# Binding the strand edge of LpqN

The site on lipoprotein LpqN from *Buchananella hordeovulneris* poses a mixed chemical problem. A strand offers backbone groups for hydrogen bonding, amid aliphatic, aromatic and charged side chains. A binder must displace water from this surface and compensate the polar groups it covers. Here an 89-residue minibinder is varied, and each candidate is compared with the running best. All structures and binding effects are model predictions, and experiments might show something different.

Target sequence: MDKDGKAWLVSADGTYTIDMPEGFYSDSVATSTESPVVFRSSIDGSSVIYVTPRLDQPRVPSREEIEQALLGSLTNEPQIRDDLNEFAGGPAIVTQFKLLSSIHSGEPDFDGTILSVFTEIGGSVWAFSFTASTREEAEALMKQTADSLQKH

Starting binder: SELRSKAARVKKFLDERLVVVDNKDDPKALLIIDFLKVAKEAFDLSKKGELTEEIVEKRKQELIEKHGEELKEDVEERAEIIKEIFLNN

Modelled complex:
Amino acid sequence: MDKDGKAWLVSADGTYTIDMPEGFYSDSVATSTESPVVFRSSIDGSSVIYVTPRLDQPRVPSREEIEQALLGSLTNEPQIRDDLNEFAGGPAIVTQFKLLSSIHSGEPDFDGTILSVFTEIGGSVWAFSFTASTREEAEALMKQTADSLQKH
Amino acid sequence: SELRSKAARVKKFLDERLVVVDNKDDPKALLIIDFLKVAKEAFDLSKKGELTEEIVEKRKQELIEKHGEELKEDVEERAEIIKEIFLNN
Repeated sequence: MDKDGKAWLVSADGTYTIDMPEGFYSDSVATSTESPVVFRSSIDGSSVIYVTPRLDQPRVPSREEIEQALLGSLTNEPQIRDDLNEFAGGPAIVTQFKLLSSIHSGEPDFDGTILSVFTEIGGSVWAFSFTASTREEAEALMKQTADSLQKH
Repeated sequence: SELRSKAARVKKFLDERLVVVDNKDDPKALLIIDFLKVAKEAFDLSKKGELTEEIVEKRKQELIEKHGEELKEDVEERAEIIKEIFLNN
């Protein structure tokens, strides 16, 4: 089932491509500029990547703006990851969330993680979400995706 | 017509900011990249009143030379789509 790991995400002007990690396939109908493009892993059913261009954002949010948005997020334990401040050499702000899962609710060692990324690519703000069953896997997905950015 | 339907779908992709290519190893994948660049150029020129059929034909020939005879019909169709979107009366 490795044919799904050949997907490209392409900016509409053809300038930038991003390779999806191996085994990820598109699981959405991209019929709206407001809907995220969703990629799911055929290898690991827990891993998901969401991508949304943020046409409503003139710049990457500041740390303060993120902190304000997080004031009501008590159950998913948000953490701004200051050590993860770049995406493909551009500025990024990364917020880590605990993945809340009913399947794993009885597993205190479950380390499921969401990394929410705002970054700038080609003068536009993009939002990514990297979801995986462990923190290390979510970070690896973020790194693999960022490392694949190519200008054409 | 079929051309008008294809042109409407391409115009929608231009508005969406993102395109998914299912298989980057498909020989047509690189043509899709180049087509998006030509479509963006055509859009920008059209906004300035500077797009002409001669410009589209020049880009068509460049794509035929780059992508080869086996993709020539695909390139020609895409050039007609651009004309339909931006040069149709």

## The binder's strand and its flanking loops

The predicted effect of changing binder aspartate 22 to valine, judged against the starting design, is an improvement in binding. Asp22, on the binder's strand, only grazes target Lys6 and Ala7. As the pose shifts, Val22 makes a backbone hydrogen bond with target Trp8 and rests against target Val10. Valine is nonpolar and favors extended backbones, which may explain the pairing. This candidate becomes the running best.

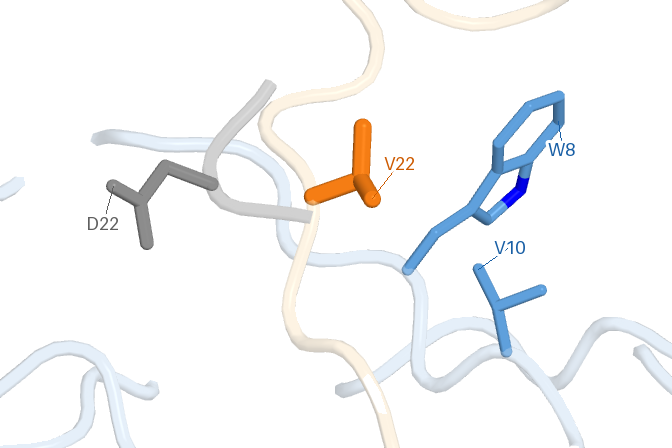
Aspartate 22 to valine, with the old binder overlaid on the new pose, the old side chain gray, the new one orange, and target Trp8 and Val10 blue. These views use one predicted model apiece and draw its polar contacts as dashes; the text goes by what most predictions agree on, which may be fewer bonds.

Relative to the running best, arginine 17 to serine with valine 19 to proline strengthens the modelled association. In this loop, Ser17 gives up arginine's contact with target Leu55. Pro19 keeps target Leu9 and trades target Pro53 and Trp126 for Val37. Proline may stiffen the approach to the strand, though neither substitution is tested alone. Both are carried forward.

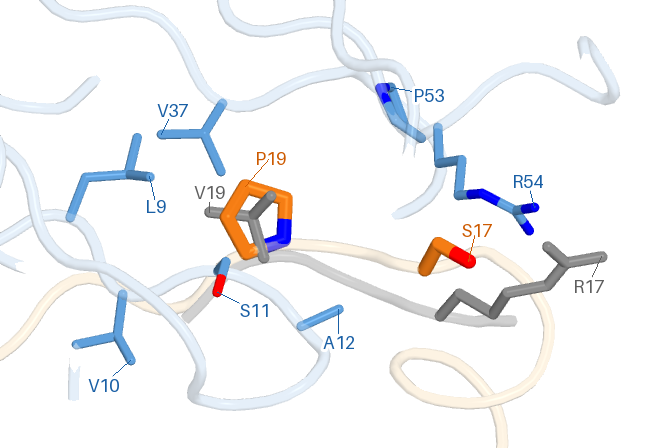
Arginine 17 to serine and valine 19 to proline, near target Leu9, Ala12, Val37 and Pro53.

Carrying valine 22 to aspartate, the binder is predicted to be far weaker than the running best. No reliable pose emerges. The reversal puts a charge where valine meets target Val10, probably at the expense of strand pairing, so Val22 stays.

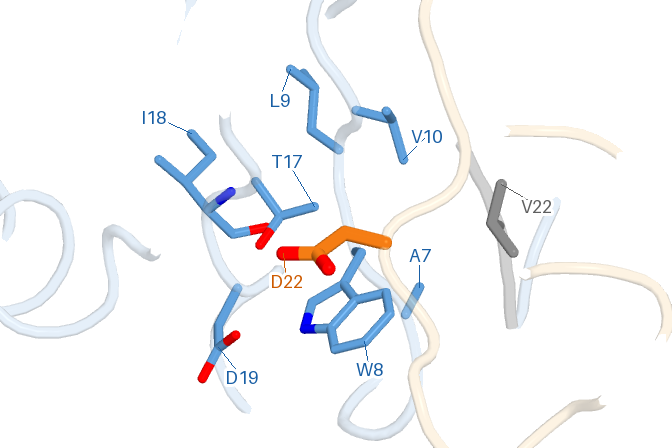
Valine 22 to aspartate, overlaid on the earlier pose beside target Trp8 and Val10.

The binder with lysine 24 to leucine and isoleucine 33 to leucine falls far below the running best in predicted binding. It cannot be placed with confidence. Leucine cannot replace the salt bridge from the binder's loop to target Asp19, and at helix position 33 it alters the shape presented to target Trp8, Val10 and His152. Either change could be responsible.

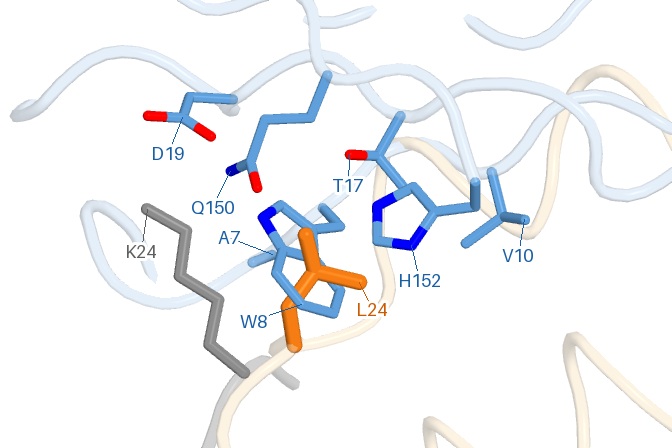
Lysine 24 to leucine, overlaid on the earlier pose near target Trp8 and Asp19.

Think of valine 22 to lysine with isoleucine 33 to phenylalanine as a large downgrade to predicted binding. Both original residues touch target Val10. A charge and a bulky ring may fit poorly on that shared patch, but there is no dependable structure to inspect.

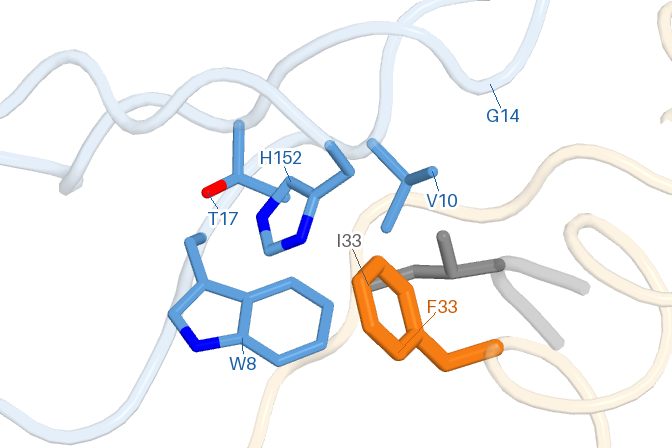
Isoleucine 33 to phenylalanine, with target Trp8, Val10 and His152.

## The helices and the approach to the strand

The computed effect of leucine 36 to asparagine is a reduction in binding. Leu36, on the binder's second helix, covers target Val10, whereas Asn36 touches target Ala12 and hydrogen-bonds to the backbone of target Ser11. Binder Val22 also loses its contact with Val10. The new bond apparently does not repay the lost nonpolar packing, and leucine stays.

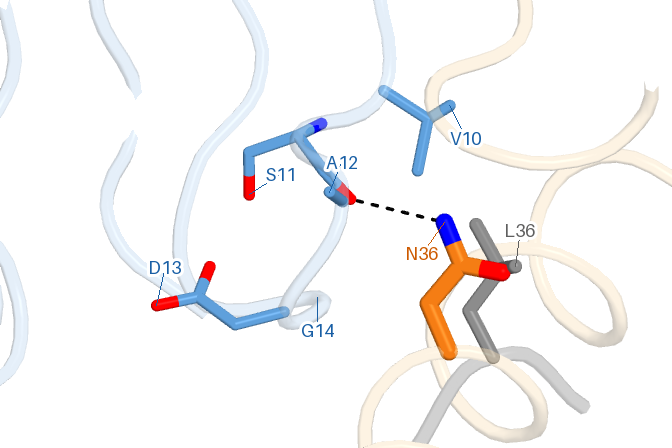
Leucine 36 to asparagine, beside target Val10, Ser11 and Ala12.

Relative to the running best, leucine 18 to lysine with alanine 29 to threonine leaves the predicted association about the same. Both original residues hardly reach the target. Lys18 now bonds to the backbone of target Ser32 and touches target Thr33, while Thr29 meets target Trp8. Binder Leu30 loses that tryptophan, however, so gains and losses may cancel. Neither substitution is kept.

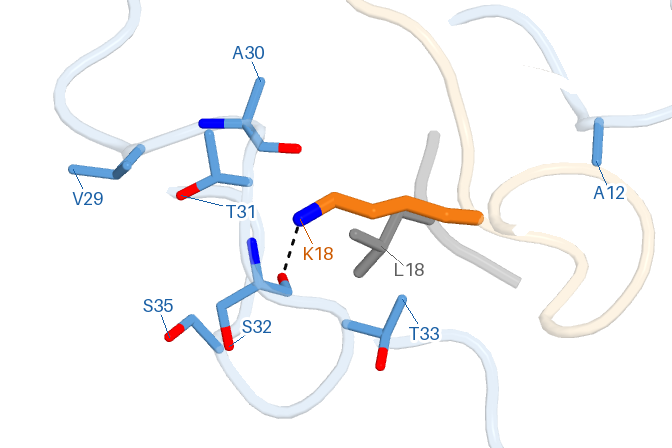
Leucine 18 to lysine, near target Ser32 and Thr33.

Carrying lysine 12 to tyrosine and serine 17 to methionine, the binder is expected to be weaker than the running best. On the first helix, Tyr12 loses lysine's contact with target Thr33 and finds no lasting replacement. Met17 only brushes target Ala12, so both new side chains seem to add hydrophobic surface with little to cover.

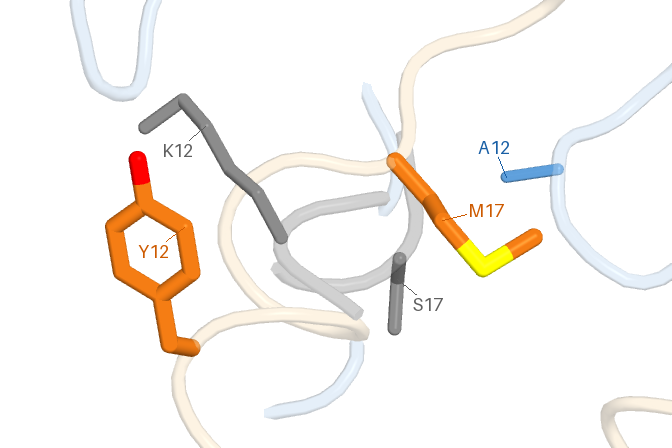
Lysine 12 to tyrosine and serine 17 to methionine, with target Ala12 and the old binder overlaid on the new pose.

The binder with phenylalanine 13 to isoleucine and leucine 18 to valine is predicted to outbind the running best. Ile13 reaches target Ala12 from the first helix, where phenylalanine has no steady contact, and Val18 remains peripheral. Binder Pro19 gains target Pro53 and Trp126, and binder Leu36 gains target Gly14. The smaller side chains may together let the binder settle more snugly. Both are carried forward.

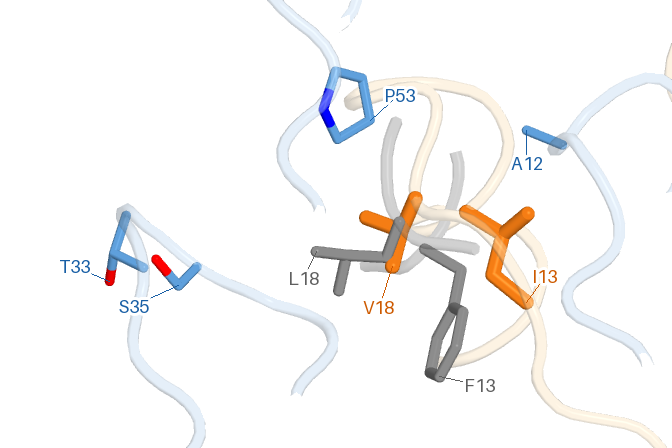
Phenylalanine 13 to isoleucine and leucine 18 to valine, near target Ala12, Thr33 and Pro53.

## The nonpolar patches beside the strand

Think of valine 21 to asparagine as a downgrade to modelled binding. Val21 lies against target Val37 and Phe39, and Asn21 exchanges that packing for a hydrogen bond to target Ser26. An amide must give up water to form such a bond, which probably makes this a poor trade.

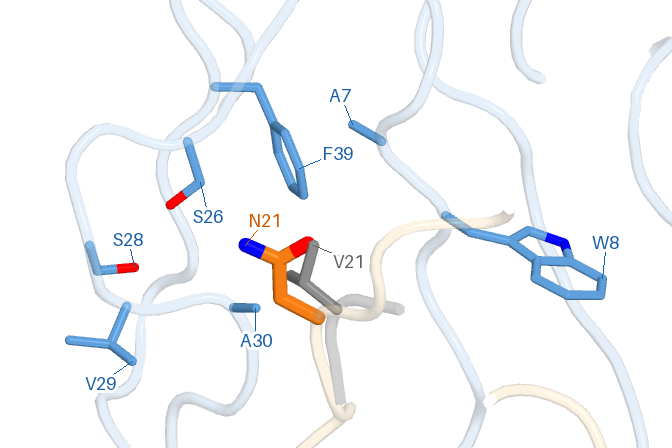
Valine 21 to asparagine, with target Ser26 and Phe39.

The predicted effect of valine 22 to alanine with isoleucine 33 to serine is a large reduction in binding. The pose becomes uncertain. Both substitutions remove carbon next to target Val10, and serine brings a hydroxyl toward target Trp8, so the nonpolar patch is probably underfilled.

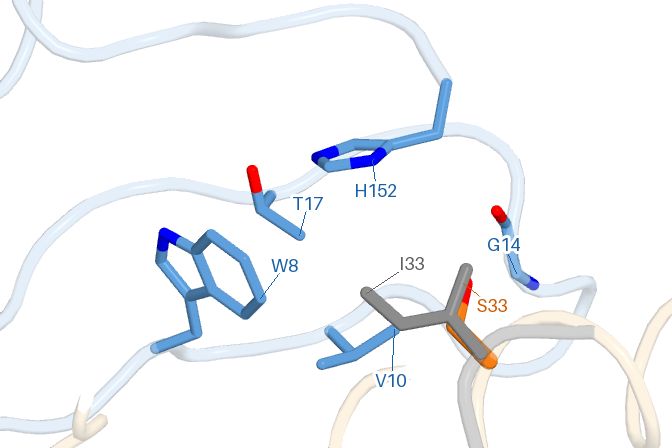
Isoleucine 33 to serine, overlaid on the earlier pose near target Trp8, Val10 and His152.

Relative to the running best, glutamate 16 to histidine with proline 19 to leucine greatly weakens the computed association. Position 16, on the first helix, stays marginal. Leu19 keeps proline's partners and adds target Thr31 and Val51, and the loop forms new backbone hydrogen bonds. Yet binder Ile13, Ser17 and Lys24 lose target Ala12, Leu55 and Ala7, respectively. The local gains may come at the cost of the wider fit.

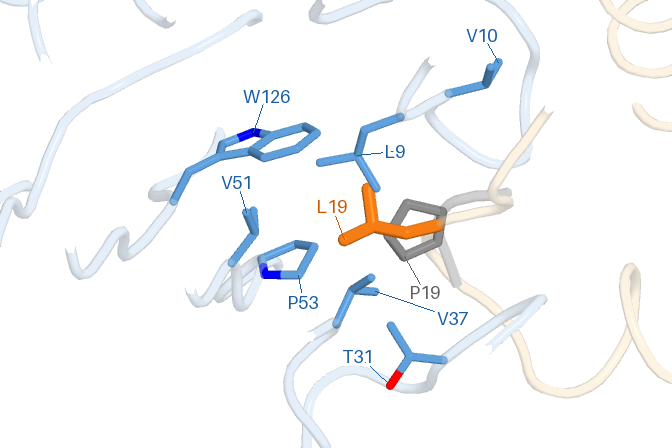
Proline 19 to leucine, among target Leu9, Thr31, Val51 and Trp126.

Carrying isoleucine 33 to glycine, the binder is predicted to be much weaker than the running best. No trustworthy pose remains. Glycine removes the side chain that spans target Trp8, Val10, Gly14 and His152, and may also loosen the helix. This single substitution shows that position 33 matters in its own right.

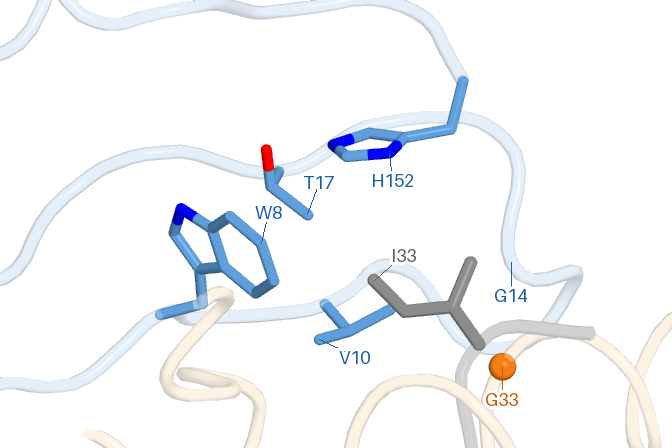
Isoleucine 33 to glycine, overlaid on the earlier pose beside target Trp8, Val10, Gly14 and His152.

The binder with serine 17 to histidine and proline 19 to leucine underperforms the running best in predicted binding. His17 touches target Leu55, as serine does in the running best. Leu19 again adds target Val51, but binder Val21 loses target Phe39. Two setbacks with Leu19 suggest that proline's constrained shape is useful, although neither isolates it.

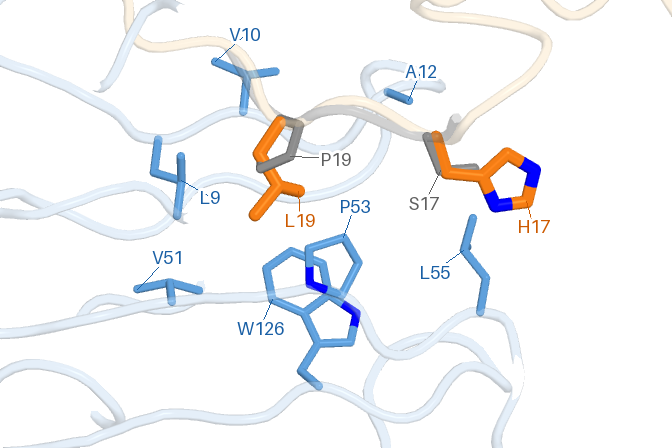
Serine 17 to histidine and proline 19 to leucine, near target Val51, Pro53, Leu55 and Trp126.

## The strand's end and its charged neighbors

Think of lysine 24 to phenylalanine with lysine 37 to asparagine as a severe downgrade to expected binding. The model finds no convincing pose. Phenylalanine cannot form the salt bridge to target Asp19, and asparagine may be too short to reach the backbone of target His152 from the second helix, as Lys37 does. Their effects cannot be separated.

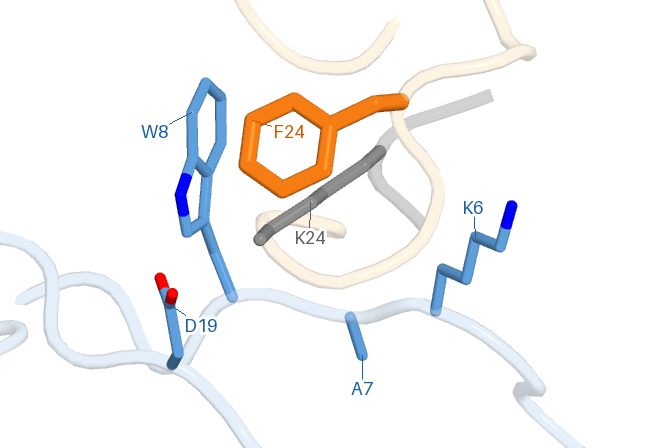
Lysine 24 to phenylalanine, overlaid on the earlier pose near target Lys6, Trp8 and Asp19.

The computed effect of valine 22 to aspartate, now made in the current running best, is again a large reduction in binding. The pose is once more unresolved. Ile13 and Val18 evidently do not compensate for a carboxylate where valine meets target Val10.

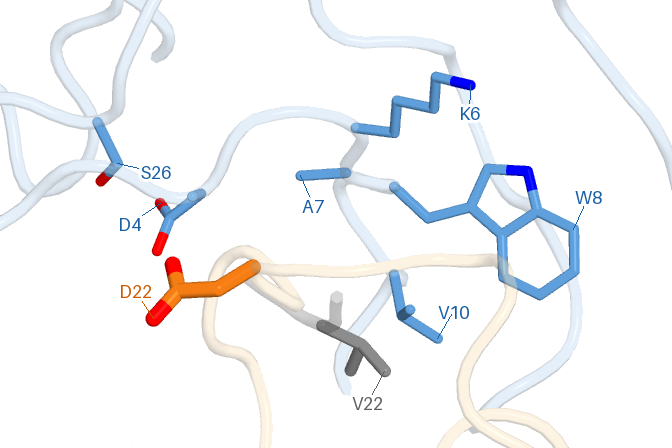
Valine 22 to aspartate, overlaid on the earlier pose with target Lys6, Trp8 and Val10.

Relative to the running best, valine 22 to leucine with asparagine 23 to tyrosine weakens the predicted association. Leu22 preserves the backbone bond to target Trp8 and the contact with target Val10, while Tyr23 leans on target Ala7, which asparagine only skims. Binder Leu36 loses Val10, perhaps because the larger residue at 22 crowds it.

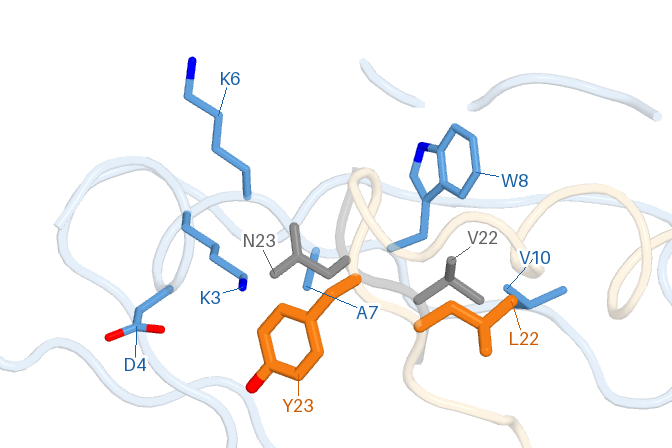
Valine 22 to leucine and asparagine 23 to tyrosine, beside target Ala7, Trp8 and Val10.

Carrying valine 21 to leucine and lysine 24 to arginine, the binder is expected to be far weaker than the running best. Leu21 keeps target Phe39 but swaps target Val37 for Ala7. Arg24 loses Ala7 while retaining the backbone bond to target Lys6 and the salt bridge to target Asp19. These modest changes do not explain so large a drop.

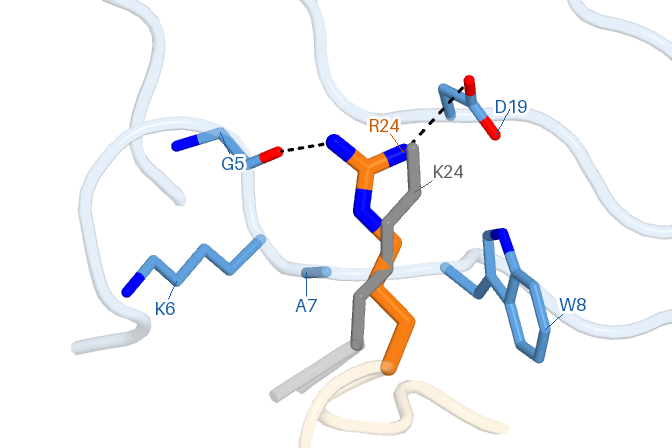
Lysine 24 to arginine, with target Lys6, Trp8 and Asp19.

## The whole interface

The best design combines phenylalanine 13 to isoleucine, arginine 17 to serine, leucine 18 to valine, valine 19 to proline and aspartate 22 to valine. Its interface is modelled with confidence, and its predicted binding is far better than that of the start.

Final binder: SELRSKAARVKKILDESVPVVVNKDDPKALLIIDFLKVAKEAFDLSKKGELTEEIVEKRKQELIEKHGEELKEDVEERAEIIKEIFLNN

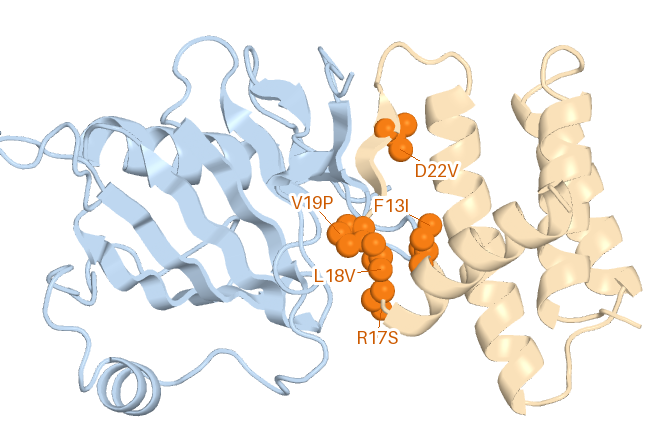
The final complex, with the target pale blue, the binder pale orange and side chains that differ from the start as orange spheres.

The predictions favor a binder whose backbone at positions 20, 22 and 24 pairs with target Val10, Trp8 and Lys6. Compact, branched, nonpolar side chains support this pairing: binder Val21 against target Val37 and Phe39, and binder Val22 against target Val10. From the second helix, aliphatic Ile33 covers target Trp8 and joins Leu36 over Val10. Single substitutions support each of these four side chains.

Evidence for the surrounding residues comes from paired substitutions and is less certain. It favors binder Pro19 against target Leu9, Val37, Pro53 and Trp126, binder Ile13 by target Ala12, and binder lysines at 24 and 37 reaching target Asp19 and His152. The predictions argue against charge at binder position 22, stripping the side chain from 33, or trading packing for a hydrogen bond at 21 or 36. They also suggest caution with larger residues at 19, 21 and 22, even when those make new contacts.